# Nanobody edits against a Marinobacter TonB domain

The target is the C-terminal region of a possible energy transducer TonB from an unclassified Marinobacter.

Target sequence: MRHLSAYRDYPRRARRLGLQGTPVVMFEFDRAGQLLSYRLLEGSPHRILDDAALNMLKQASPFPPVPDDMTSETFRFQLPVAFQLR

Starting nanobody, numbered sequentially along the chain: QVQLAESGGGLVQPGGSLRLSCSASGGYFLIFYMGWYRQAPGKQRELVASIFGGGGGDTNYADSVKGRFTISRDNVEKRVYLEMNNLKPEDTAVYYCNAIGLFNRYWGQGTQVTVSS

Co-folded model of the target and the binder:
């Protein structure tokens, strides 16, 4: 069985340059986990981090399917994507 | 990545109460569904209760537990709770915590709940 990492990818150039920030993305997906729409709701100080957050959503799609016990047809979520160096 | 740890199971008499707790660690705040499933010997795992979104999110319950069980979630601690009241022998099972995030679905190891005289 193939293992997929549920891991936020910090861009190497951003890490090397010490860039930090927390872009906020908004996205919507269906019951099958298919990404229907996404956008940057609030940018960070650095476009490279904003792009990384949006790319994370695209690469994570399709998301795990929503269980049948949830009745909505679509699901919308706002997600702060923190890029912090520690 | 994400590890789930259940606690609160045990032996209780019919009519009694238990509170199960599940905490998520090791992962990040990409979890948007948490729930409780149970499996009795010889039966398939079945949904007990679930919550989508944060602490004010949508909840769902199996018909067999409505009015007796309450799910709740604490987003700050990444915990989900199951308050179980008026327990019956048919509630005897291993209870599993489930979480779904952006990348994966996760399961805990389970905690035994036994309702017996």
């Amino acid at each position: 069985m193939r293992h997929l990492s549920a891991y936020r990818d910090y861009p190497r150039r951003a890490r090397r340059l010490g860039l930090q920030g927390t872009p906020v993305v908004m996205f919507e997906f269906d019951r099958a986990g298919q990404l229907l729409s996404y956008r940057l709701l609030e940018g960070s100080p650095h476009r490279i981090l904003d792009d990384a957050a949006l790319n994370m959503l695209k690469q994570a799609s399709p998301f795990p399917p929503v269980p049948d016990d949830m009745t909505s047809e679509t699901f919308r979520f706002q997600l702060p994507v923190a890029f912090q160096l520690r | 990545q994400v590890q789930l740890a259940e606690s609160g199971g045990g032996l209780v008499q019919p009519g009694g109460s238990l509170r199960l707790s599940c905490s998520a660690s090791g992962g990040y705040f990409l979890i948007f569904y948490m729930g409780w499933y149970r499996q009795a010997p010889g039966k398939q795992r079945e949904l007990v209760a679930s919550i989508f979104g944060g602490g004010g999110g949508d909840t769902n319950y199996a018909d067999s537990v409505k009015g007796r069980f309450t799910i709740s979630r604490d987003n700050v601690e990444k915990r989900v709770y199951l308050e179980m009241n008026n327990l019956k022998p048919e509630d005897t099972a291993v209870y599993y915590c489930n979480a779904i995030g952006l990348f994966n679905r996760y399961w805990g190891q389970g905690t035994q709940v036994t309702v017996s005289s």

All structures and binding changes here are computed predictions, not laboratory measurements.

## L102G

Nanobody L102, in CDR3, rests against target F27 and F63. L102G is predicted to impair binding, so the starting design remains the current lead. The mutant has no reliable pose, likely because glycine leaves these aromatic rings without a hydrophobic partner.

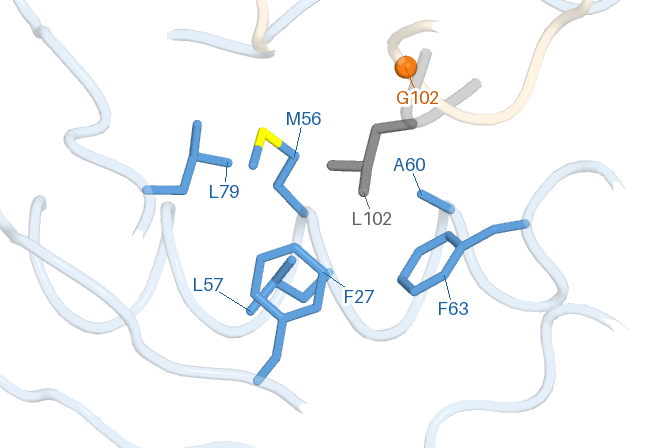
L102G overlaid on the earlier pose near target F27 and F63, with the old side chain gray, the new one orange and target residues blue. Here and below, any dashes link polar atoms that lie close in one sampled model; only those that persist from model to model count as bonds in the text.

## Y33G

Y33, in CDR1, lies against target P67, D69 and M70 and hydrogen-bonds to D69. The Y33G variant shows poorer predicted binding and is dropped. Its placement is uncertain, suggesting that this target loop needs a sizeable side chain against it.

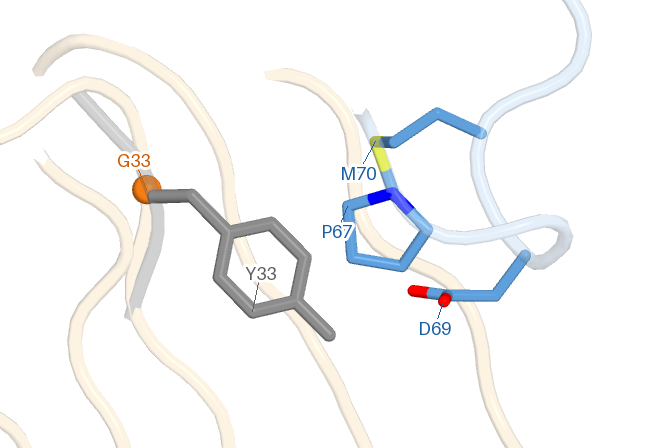
Y33G overlaid on the earlier pose beside target P67, D69 and M70.

## F32P

CDR1 residue F32 meets target F29 and F77. F32P is worth a look, because it is predicted to impair binding. No dependable pose emerges, and it is discarded. Proline removes the aromatic contact and may also distort the loop.

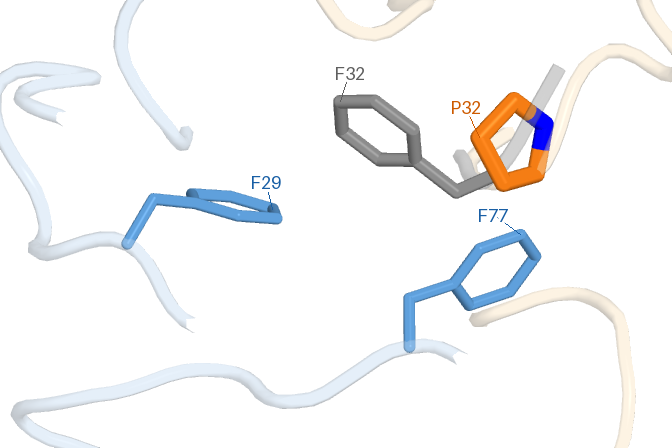
F32P overlaid on the earlier pose beside target F29 and F77.

## R105L

R105, in CDR3, only grazes target P64, P65 and P67. R105L is expected to make little difference to binding and is not kept. Leucine finds no consistent contact, so the arginine seems to contribute little here.

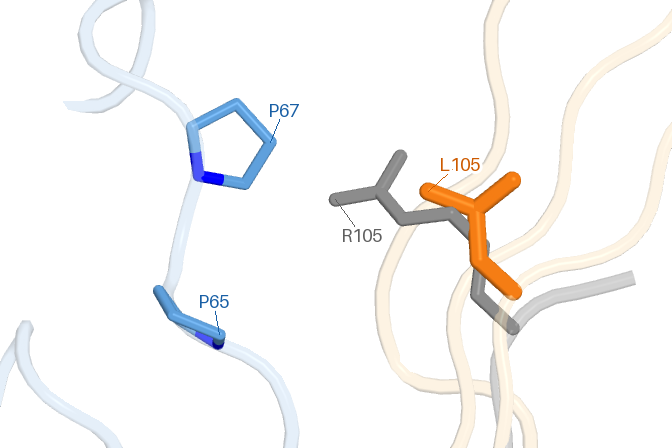
R105L near target P65 and P67.

## F103V

CDR3 residue F103 sits against target helix residue A60. The F103V variant shows poorer predicted binding and is set aside. Its pose is uncertain; short, beta-branched valine may not reach the target.

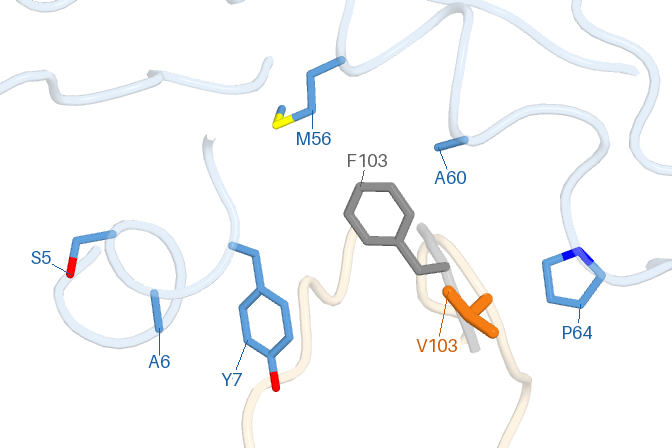
F103V near target Y7, M56 and A60.

## Y106P

Y106, at the end of CDR3, has no consistent target contact. Y106P is of interest because it is predicted to impair binding, and it is dropped. The mutant cannot be placed reliably. Contacts do not explain this, though proline may disturb the backbone supporting CDR3.

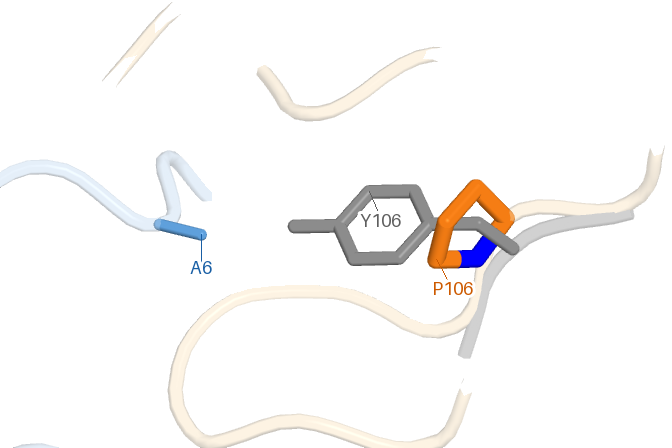
Y106P overlaid on the earlier pose near target A6.

## Y33H/N104G/R105Q

Y33 contacts target P67, D69 and M70, while CDR3 residues N104 and R105 skim the target around P64. Y33H/N104G/R105Q is expected to impair binding and is not kept. No reliable pose results. Smaller, more polar histidine may cover the target loop poorly, but the edits cannot be separated.

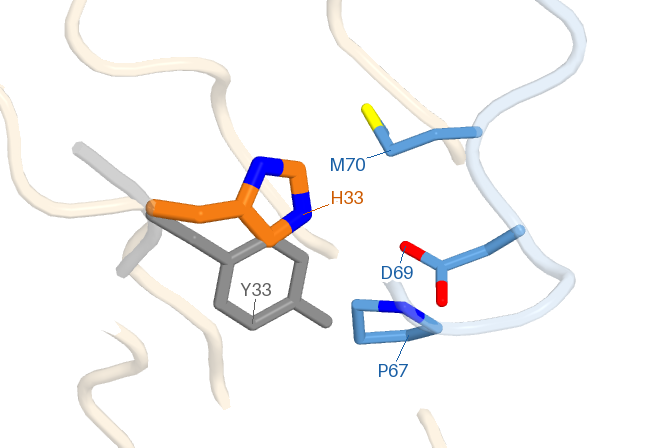
Y33H overlaid on the earlier pose beside target P67, D69 and M70.

## S50R

S50, in CDR2, hydrogen-bonds to target D69. The S50R variant shows better predicted binding and becomes the current lead. Arginine forms a salt bridge with D69 and lies along target P67 and M70, so charge pairing and added reach plausibly both help.

The pose also shifts, bringing nanobody F32 against target F27, F63 and P64. Nanobody Y33 loses its hydrogen bond to D69, Y28 leaves target R8, and F52 leaves target M70.

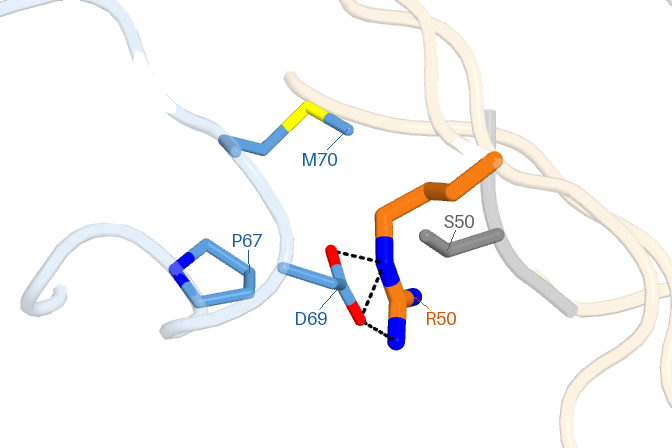
S50R beside target P67, D69 and M70.

## R50Q/G53A

R50 holds the salt bridge to target D69, and CDR2 residue G53 grazes target F77. R50Q/G53A merits attention because it is predicted to impair binding severely. It has no dependable pose and is discarded. Losing the positive charge is a likely cause, though neither edit is tested alone.

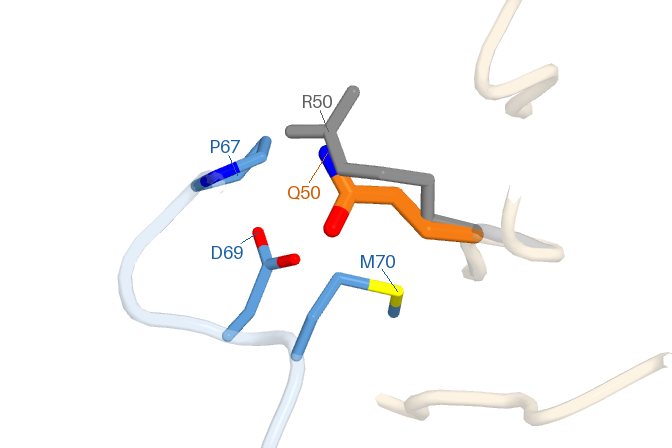
R50Q overlaid on the earlier pose beside target P67, D69 and M70.

## Y33W/F103L

In the current lead, Y33 touches target V66, P67 and M70, and F103 touches target H3, L4 and Y7. Y33W/F103L is predicted to improve binding, and both edits carry forward. W33 keeps the loop contacts and adds target F75, while L103 settles against target R2 and H3. Nanobody D58 trades a backbone hydrogen bond with target S72 for contact with F75. Broader hydrophobic coverage may help, but either edit could be responsible.

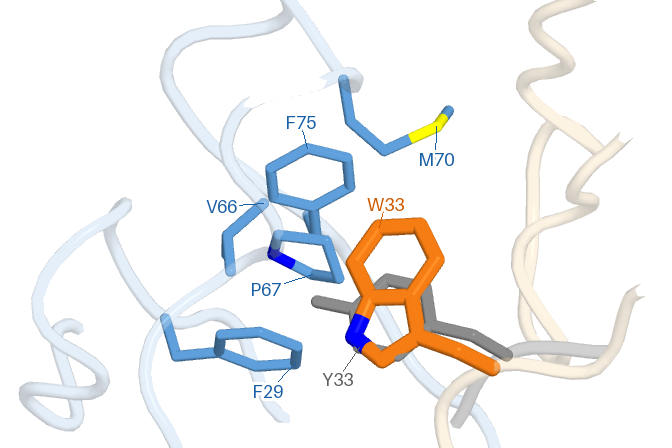
Y33W among target V66, P67, M70 and F75.

## F32T/L103M

F32 nestles among target F27, F29, F63, P64 and F77, while L103 meets target R2 and H3. The F32T/L103M variant shows far poorer predicted binding and is dropped. Its placement is uncertain. Small, polar threonine seems ill suited to the aromatic cluster, although methionine may contribute.

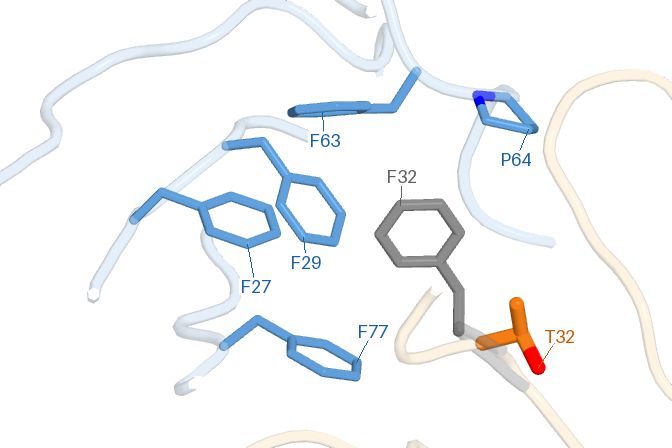
F32T overlaid on the earlier pose among target F27, F29, F63 and F77.

## F32W/R50H/L102D

F32 occupies the target's aromatic cluster, R50 pairs with target D69, and L102 touches target Y7, A60 and F63. F32W/R50H/L102D is worth a look, because it is predicted to impair binding heavily. It yields no reliable pose and is not kept. Any edit could be at fault: tryptophan may crowd the cluster, histidine is mostly uncharged, and aspartate brings charge to a hydrophobic patch.

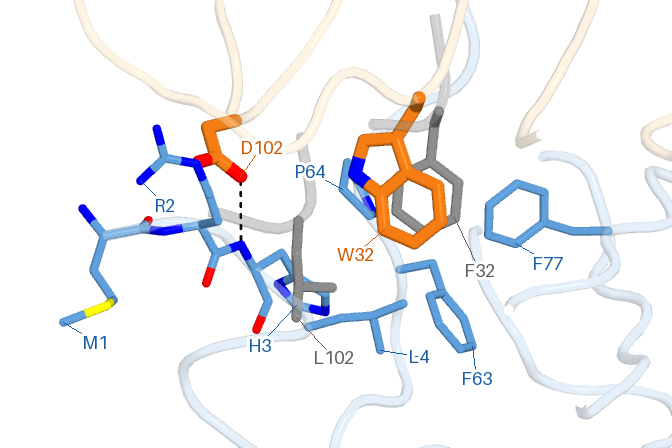
F32W and L102D near target L4, F63, P64 and F77.

## F32L

F32 contacts target F27, F29, F63, P64 and F77. F32L is expected to impair binding, so phenylalanine stays. Leucine retains only target F29 and F77, and nanobody D58 loses target F75. Hydrophobicity alone appears insufficient without the ring's size and shape.

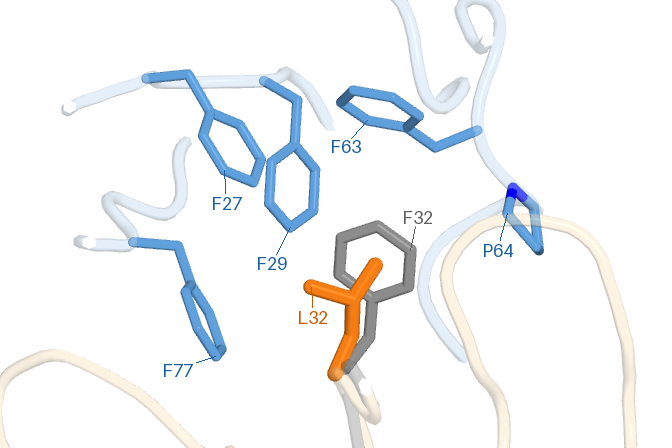
F32L among target F27, F29, F63, P64 and F77.

## G53Y

G53 makes only glancing contact with target F77. The G53Y variant shows far poorer predicted binding and is discarded. No dependable pose emerges; a large, rigid ring may not fit here.

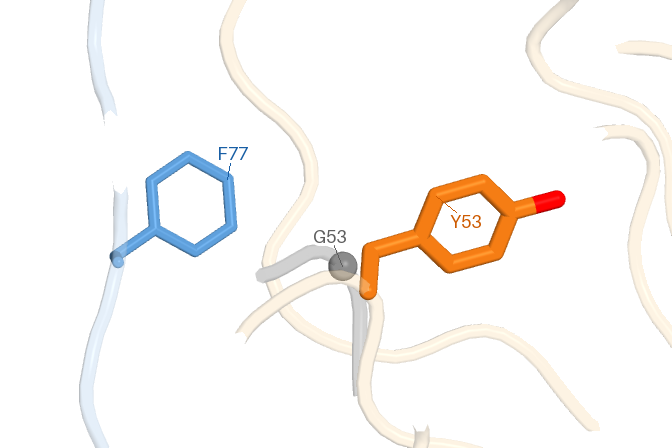
G53Y beside target F77.

## Y28H/R50M

Y28, in CDR1, now has no lasting target contact, while R50 bridges to target D69. Y28H/R50M is of interest because it is predicted to impair binding sharply, and it is dropped. Its pose is uncertain. Methionine offers length without charge, which again points to the salt bridge, though Y28H may contribute.

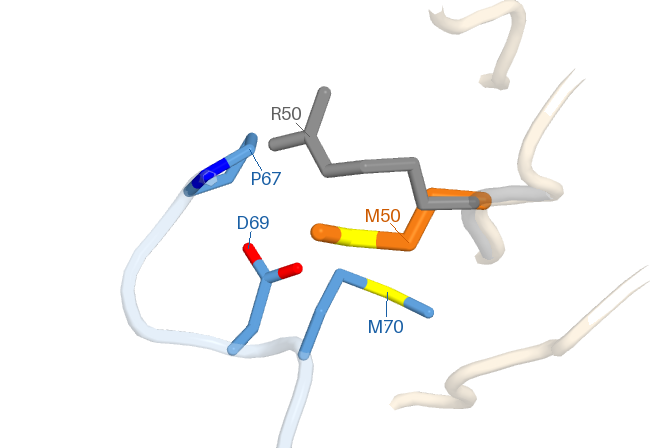
R50M overlaid on the earlier pose beside target P67, D69 and M70.

## Y28L/F52Y/D58E

Y28 lacks a consistent contact. In CDR2, F52 lies against target F29, F75, R76 and F77, and D58 hydrogen-bonds to target S72 and touches F75. Y28L/F52Y/D58E is predicted to impair binding greatly and is not kept.

The pose shifts: Y52 retains only target F75 and F77, E58 merely brushes target M70, and L28 grazes target L4 and R8. Nanobody W33 and I100 gain contacts while F32 and L103 lose some. The loosened CDR2 contacts may explain the decline.

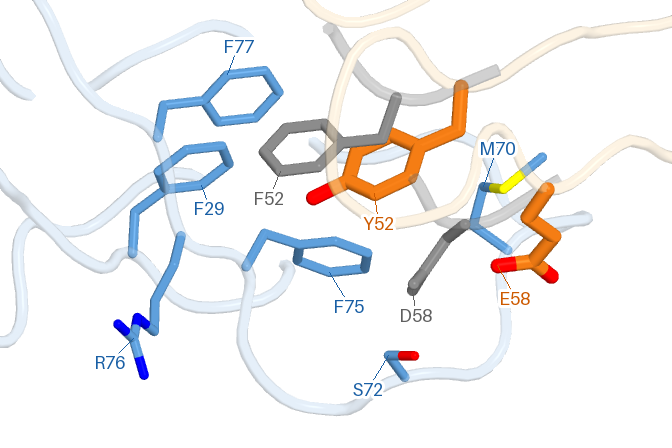
F52Y and D58E near target M70, S72, F75 and F77.

## F29M/L30S/G53L

In CDR1, nanobody F29 has no consistent contact and L30 rests on target F77 and L79; G53 grazes target F77. The F29M/L30S/G53L variant shows better predicted binding and becomes the current lead.

M29 reaches target P80, S30 skims target L4 and L79, and L53 still only grazes F77. Nanobody I100 gains target P64 and P67, while F32 loses P64 and D58 loses F75. The new hydrophobic contacts may help, but no edit can take sole credit. Position 53 evidently need not be glycine.

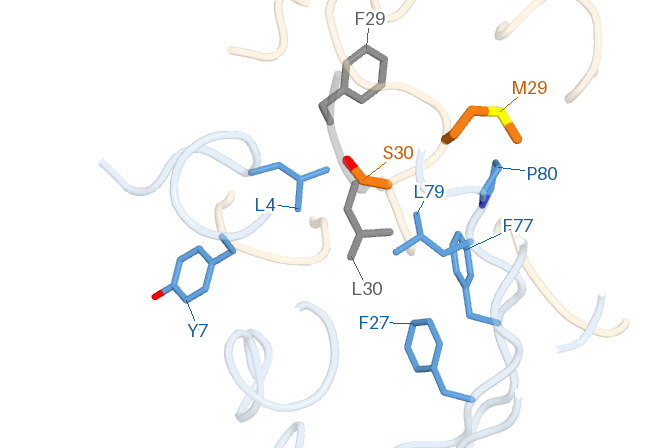
L30S and F29M near target L4, F77, L79 and P80.

## W33F

W33 covers target V66, P67, M70 and F75. W33F merits attention because it is predicted to improve binding, and it carries forward. Phenylalanine touches the same residues, while nanobody F52 loses target F29 and G55 loses a backbone hydrogen bond with target R76. The contacts do not explain the gain; a compact, nonpolar ring may simply fit better.

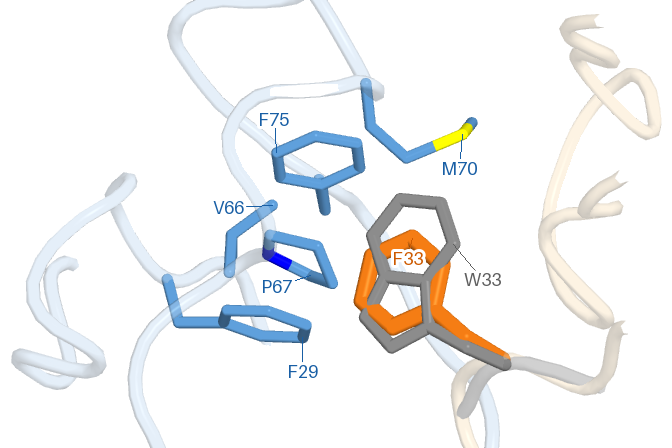
W33F among target V66, P67, M70 and F75.

## S30T/I31L/I100Y

S30 and I31 lightly touch the target around F77, and CDR3 residue I100 rests on target P64 and P67. S30T/I31L/I100Y is expected to impair binding severely and is dropped.

T30 has no lasting contact and L31 still grazes F77. Y100 spreads over target F29 and P64 through P67, hydrogen-bonding to the P64 backbone, and nanobody Y37 gains a hydrogen bond to target D69. However, nanobody F33 loses target V66 and F75, and R50 loses P67. Tyrosine may displace better-fitting neighbors, though its effect is not isolated.

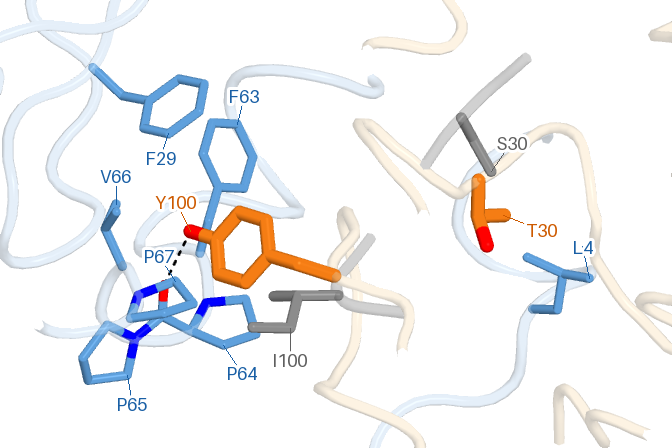
I100Y and S30T near target L4, F29, P64 and P67.

## Best design

The best design carries F29M/L30S/Y33F/S50R/G53L/F103L. It has a confidently modelled interface and far better predicted binding than the start.

Sequence: QVQLAESGGGLVQPGGSLRLSCSASGGYMSIFFMGWYRQAPGKQRELVARIFLGGGGDTNYADSVKGRFTISRDNVEKRVYLEMNNLKPEDTAVYYCNAIGLLNRYWGQGTQVTVSS

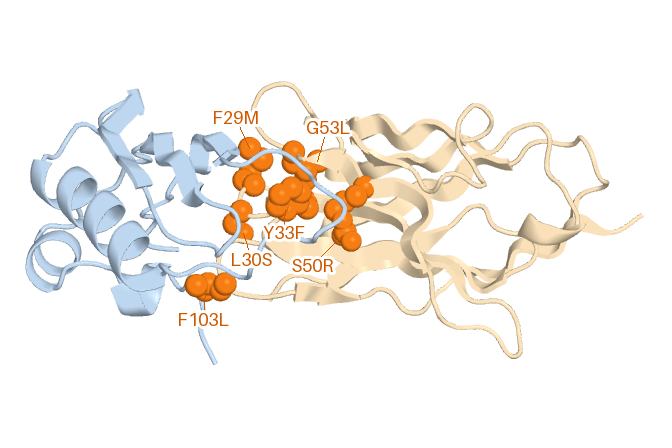
The whole complex, with the target pale blue, the nanobody pale orange and side chains that differ from the start as orange spheres.

## What the target wants

The predictions favor a hydrophobic interface anchored by a salt bridge from nanobody R50 to target D69, which framework L47 and N60 also contact. Phenylalanine is preferred at nanobody position 32, among target F27, F29, F63 and F77, and at position 33, over target V66, P67, M70 and F75.

In CDR3, the favored design uses aliphatic side chains: I100 on target P64 and P67, L102 on target M56, A60 and F63, and L103 on the target's N-terminal residues. Nanobody F52 on target F75 through F77, D58 bonded to target S72, and M29 on target P80 extend the interface, though none is tested alone.

The predictions argue against shrinking nanobody positions 32 or 102, glycine at 33, valine at 103, proline at 32 or 106, and tyrosine at 53. Replacing R50 or placing tyrosine at 100 also looks unfavorable, but only on evidence from combined edits.